# Mutating a minibinder against a Bacteroidota four-helix bundle

The binder covers a long, helical surface of its target, a four-helix bundle protein from Bacteroidota. Hydrophobic side chains line the middle of this surface, with charged and polar ones around the edges. The binder, an 87-residue miniprotein, lays its second and third helices against it. Every structure and every effect on binding described here is computed, not measured.

Target sequence: MKSELQITKPIADSIVKLCFDVLEFSKLYDQDTSNNPKKIFQCNDDIKEGLNWFIGSETNQEMNKNVRAYKQAVKNTLDVYKNLKISFSNKEKIISTLIDLNQHLTELEKQIK

Starting binder: MSEEEKEFREAVKAFQEAVEELEEAIEKAETEEDRKKVEEKIEKLLEKLKKVAELARKSKSPNESEYWKQVIILAAIAFPLLLFLPI

This is the structural model for those sequences.
């Protein structure tokens, strides 16, 4: 079983990186009347909601449910970015970060059973 | 309180102050110039978040895990504010 630090640090690192990746994306997107801006910000809101449930969990059962919900939000966000029609320099960076975050959440999911 | 813990708490406080400044800027934003100002404050907020994360990474304290939990909380606060990036 991994220590609490071995779980929390990778998740925190990925989320911080994702924040910066989203900021960079918005600067590129702002110069275009772009498709799907609402979906992208909906995905950010879904991720925030999952983080709040994840952080506030008090039981293993509650934690397991919240981790699965957050993992689903990450997957939905990944699908949105993969299906964007426009090309921009940090698209692959955002996708890679979301894949890494999903992997870290999968490891957490395995440990809370 | 150790110097490490004091430095971490000060970084968290700087983040909280940046949140307040950003929220005020969002509330007052009407023009394109105002929206650029909001974007600049989001950048500042994320730099404060990055500083907190850097201090957590440098920690030699047995409380390092608690510092990383705090980073997640601050990220959860920052994430919805990214919604106010130019739309």

Each mutant changes one binder residue and is compared with the running best, initially the starting binder.

## P80W

Binder P80, in helix 3, rests against target K48. With tryptophan here, predicted affinity is lower. W80 still touches K48, so the extra bulk apparently gains little beside this charged residue.

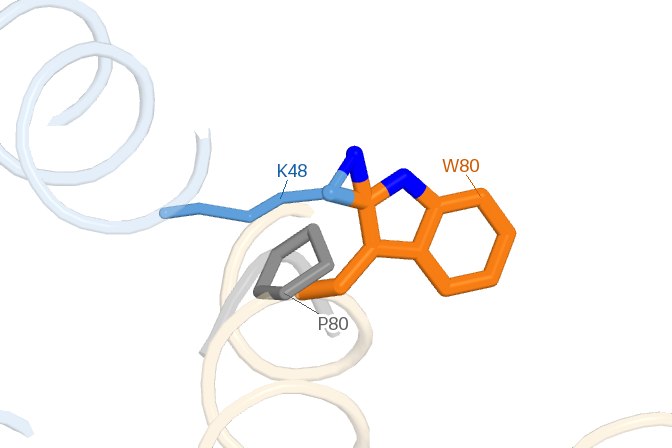
P80W beside K48, with the old side chain gray, the new one orange and target residues blue. Only one of the repeated predictions is pictured each time, with dashes for its possible hydrogen bonds; the text goes by what most predictions agree on, which may be fewer bonds.

## F79N

The neighboring F79 sits among target L18, C19, N44 and I47. The asparagine mutant is far less likely to bind, by the model, and cannot be placed with confidence. A small polar amide probably cannot replace the ring in this mostly hydrophobic pocket.

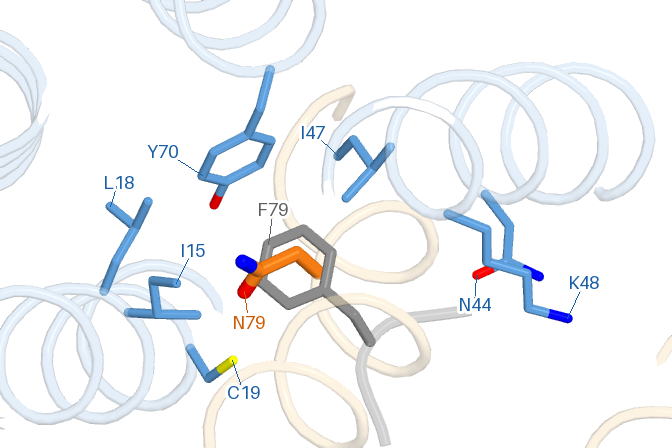
F79N with target I15, L18, C19, N44, I47 and K48.

## F79Y

Tyrosine adds a hydroxyl to the same ring, among target L18, C19, N44 and I47. This mutant ranks higher and becomes the running best. Y79 keeps those contacts and hydrogen-bonds to N44, likely satisfying the pocket's polar side without sacrificing packing.

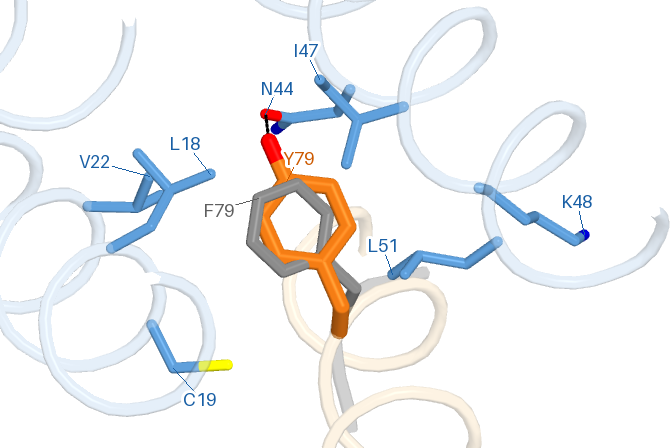
F79Y with target L18, C19, N44 and I47.

## L49I

L49, in binder helix 2, lies against target V16. Isoleucine is predicted to bind much more weakly. It still meets V16, and although the binder's terminal I87 loses target F25 and S26, the contacts do not explain so large a drop.

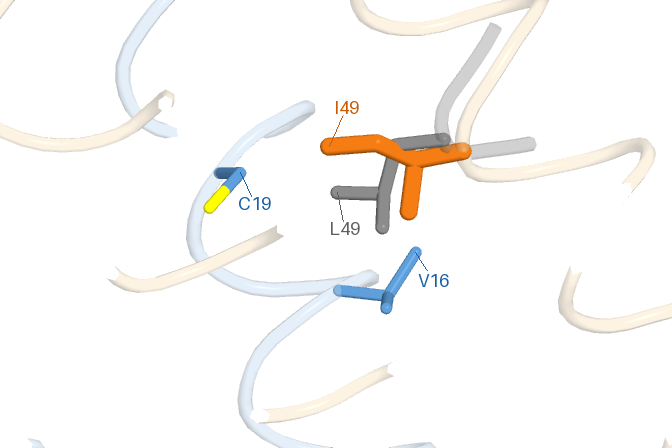
L49I near target V16 and C19.

## Y79E

Glutamate replaces the tyrosine that contacts target L18, C19 and I47 and hydrogen-bonds to N44. Predicted affinity falls. E79 only grazes the pocket, and a negative charge is probably unwelcome among its nonpolar walls.

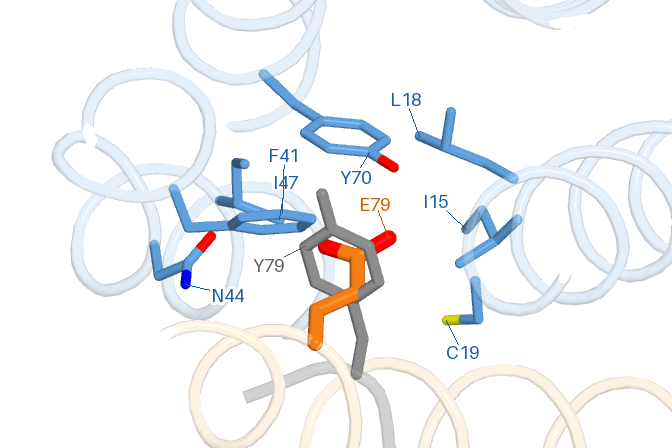
Y79E with target L18, C19, N44 and I47.

## E39T

E39, in binder helix 2, only brushes target K27. The threonine mutant is more likely to bind, by the model, and takes over as the running best. T39 has no lasting contact with the target, so the interface offers no clear reason for the gain.

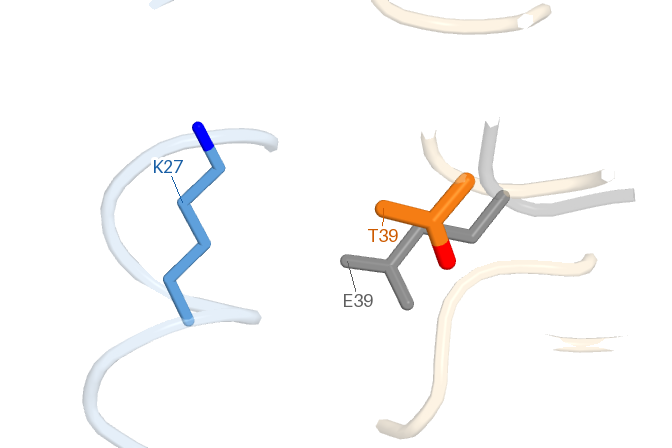
E39T near target K27.

## L46Q

Further along helix 2, L46 nestles against target C19, F20 and L23. With glutamine, the design ranks far lower, and the model finds no reliable arrangement for the complex. Burying a polar amide against this hydrophobic patch is probably costly.

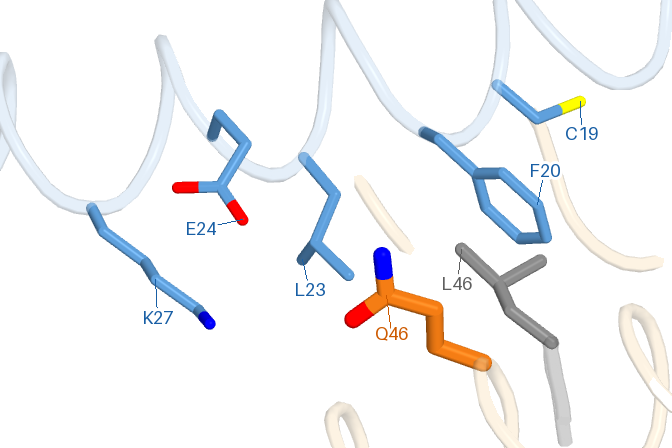
L46Q with target C19, F20 and L23.

## I72L

I72, in binder helix 3, contacts target A12 and F54. Leucine leaves predicted affinity about the same, and the running best stays. L72 keeps both partners and adds I55, while binder S65 loses target E4 and L5. Either isomer seems to suit this spot.

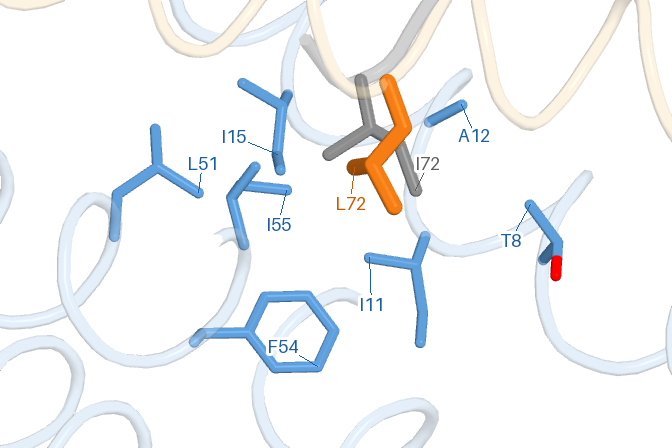
I72L with target A12, F54 and I55.

## L49V

Valine shortens binder L49, which touches target V16. The mutant ranks about level with the running best and is not kept. V49 maintains the contact. Since valine and isoleucine both branch near the backbone, branching alone cannot account for the L49I result.

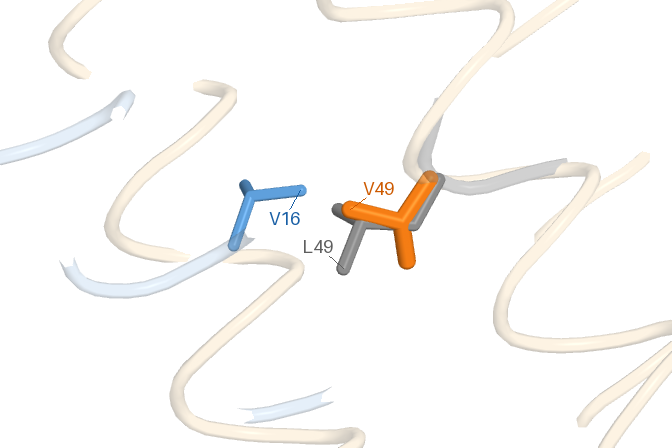
L49V beside target V16.

## W68L

W68, in binder helix 3, spreads across target T8, K9, A12 and D13. Predicted affinity is much lower with leucine. L68 reaches only K9, and binder S65 loses target E4 and L5, suggesting that the broad ring holds this end of the interface in place.

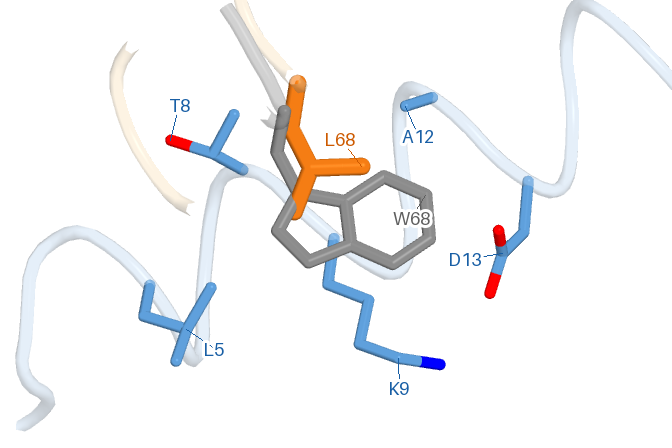
W68L with target T8, K9, A12 and D13.

## I42W

I42, in binder helix 2, has no persistent partner on the target. The model finds the tryptophan mutant far less likely to bind and gives it no dependable position. The large ring may disturb the binder's own packing or crowd the interface, though the contacts cannot say which.

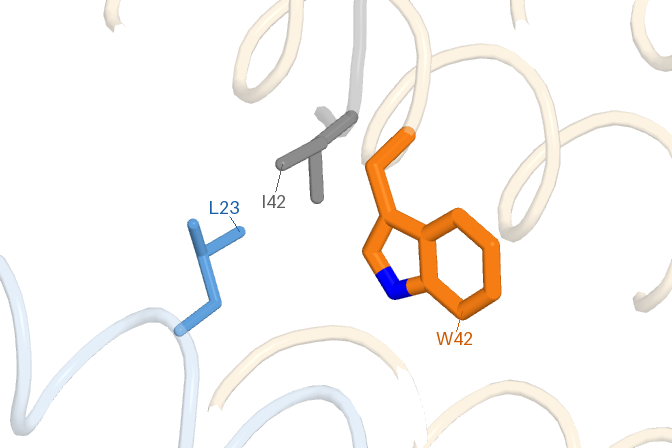
I42W near target L23, with the mutant laid onto the earlier design's pose.

## Y79W

Tryptophan enlarges the ring at binder Y79, which contacts target L18, C19, N44, I47 and K48. This mutant ranks lower. W79 reaches V22 and L51 but trades tyrosine's hydrogen bond for one to the N44 backbone. The pocket seems to fit tyrosine better than a larger ring.

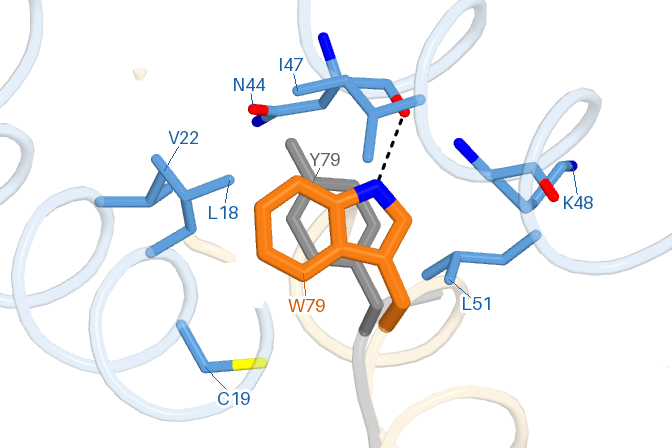
Y79W with target L18, C19, V22, N44, I47, K48 and L51.

## E47W

E47, in binder helix 2, just skims target F20. Predicted affinity is essentially unchanged with tryptophan, which is not carried forward. W47 does lie against F20, but this peripheral contact evidently brings no net benefit.

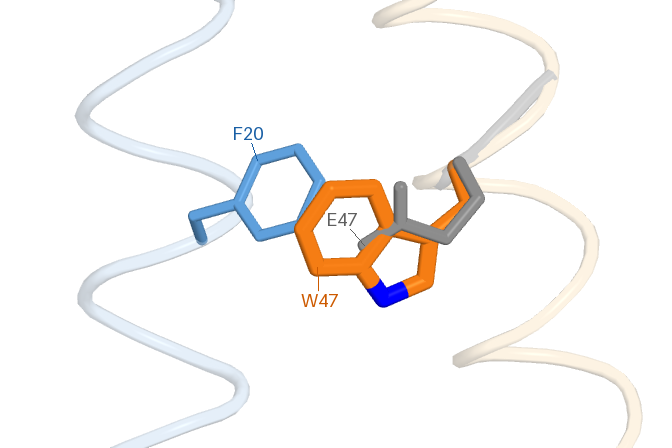
E47W beside target F20.

## L46F

Phenylalanine puts a ring in place of binder L46, against target C19, F20 and L23. It is predicted to bind more weakly. F46 keeps all three partners, but binder E43, L49 and L85 lose target L23, V16 and V22, respectively. The added bulk may push its neighbors away.

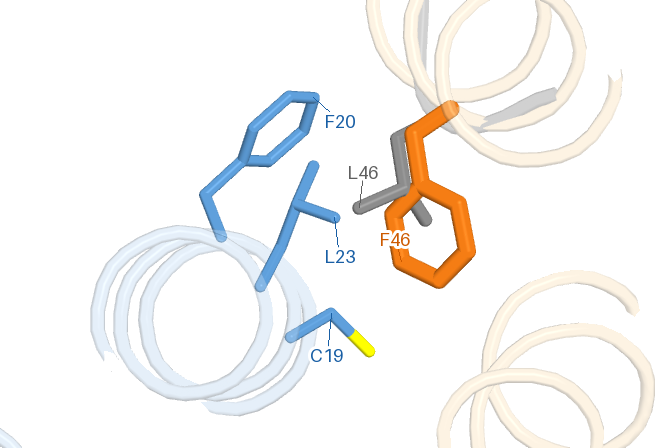
L46F with target C19, F20 and L23.

## K69H

K69, in binder helix 3, forms a salt bridge with target E4. The histidine mutant ranks lower. H69 makes only glancing contact with T8, and binder S65 slips off target E4 and L5. Shorter and mostly uncharged, histidine is probably a poor partner for the glutamate.

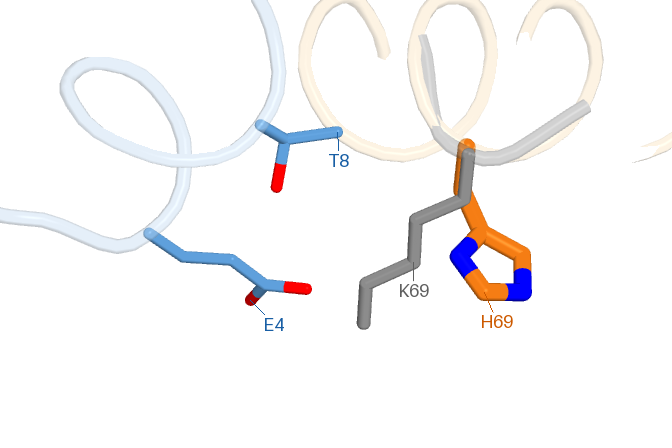
K69H with target E4 and T8.

## L83F

Near the end of helix 3, binder L83 touches target N44. Phenylalanine lowers predicted affinity. F83 adds V22, but binder L85 loses that same residue and I87 loses target S26, so the ring may simply displace existing packing.

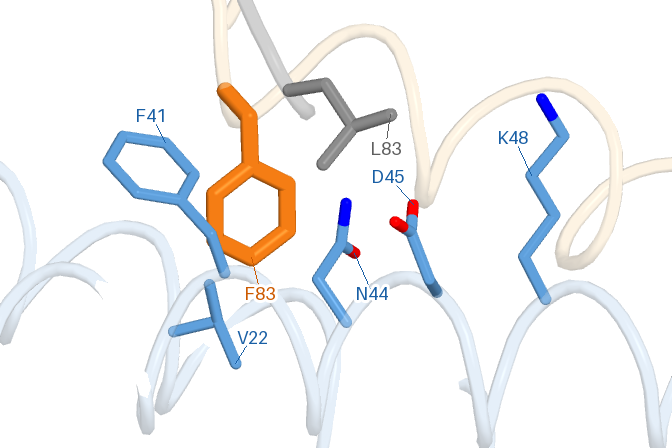
L83F with target V22, F41 and N44.

## P86I

P86, at the tip of binder helix 3, lightly touches target S26, Y29 and D30. With isoleucine, the design is predicted to bind more tightly and becomes the running best. I86 settles against N44, and contacts shift along the helix, with binder Y79 gaining target V22 but losing C19. Replacing the rigid proline may let the helix end seat better.

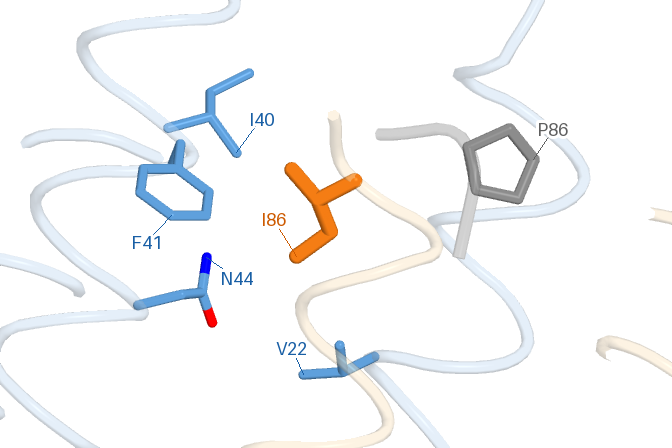
P86I with target V22, I40, F41 and N44, with the old binder laid onto the new pose.

## V71D

V71, in binder helix 3, faces target A12. Aspartate ranks far lower, leaving the model unsure where the binder sits. A carboxylate pressed against alanine would likely lose its surrounding water with no charge partner to compensate.

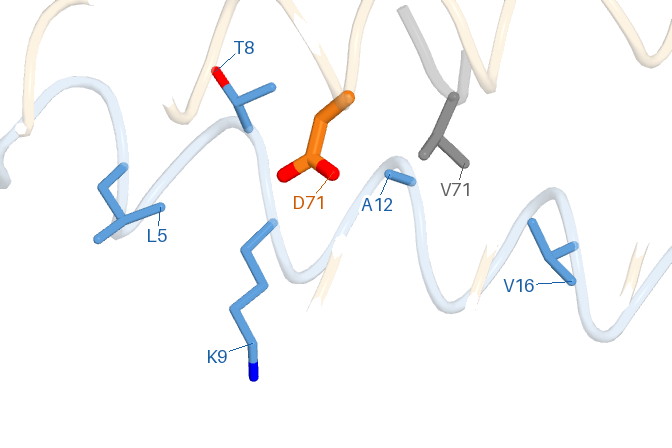
V71D near target A12 and V16, with the mutant laid onto the earlier design's pose.

## P80D

Aspartate replaces binder P80, which still rests on target K48. Predicted affinity is higher, and the mutation is kept. D80 forms a salt bridge with K48, while binder Y79 regains target C19. Given the P80W result, charge pairing seems a likelier cause than proline removal alone.

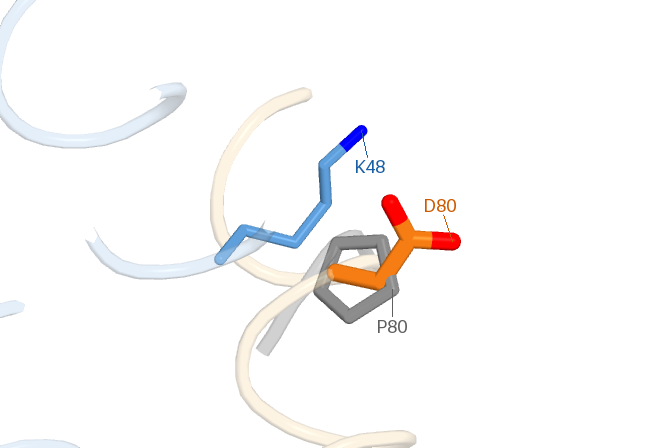
P80D beside target K48.

## What this target wants from a binder

The best design overall carries E39T/F79Y/P80D/P86I. It ranks far higher than the starting binder, and its interface is predicted with confidence.

Final binder: MSEEEKEFREAVKAFQEAVEELEEAIEKAETEEDRKKVTEKIEKLLEKLKKVAELARKSKSPNESEYWKQVIILAAIAYDLLLFLII

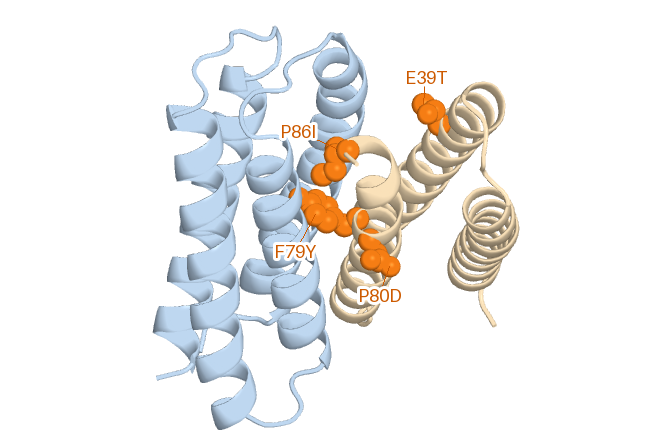
The final complex, with the target pale blue, the binder pale orange and the changed side chains as orange spheres.

The predictions favor a closely fitted hydrophobic center. On the binder, that means leucine at 46 against target C19, F20 and L23, tryptophan at 68 over K9, A12 and D13, and valine at 71 facing A12. Position 79 does best with tyrosine, which fills the pocket by target L18, C19 and I47 and hydrogen-bonds to N44. Position 72 accepts isoleucine or leucine, and position 49 leucine or valine, but not isoleucine.

At the edges, the model favors complementary charges, with binder K69 opposite target E4 and binder D80 opposite target K48. It also prefers isoleucine to proline at 86, by target F41 and N44, and threonine at 39 for reasons that remain unclear.

The predictions argue against replacing the nonpolar packing at binder positions 46, 71 and 79 with amides or acids, against shrinking W68, and against bulkier rings at 42, 46, 79, 80 and 83. Extra contact is no guarantee of higher predicted affinity, since the side chain must also suit the space and chemistry around it.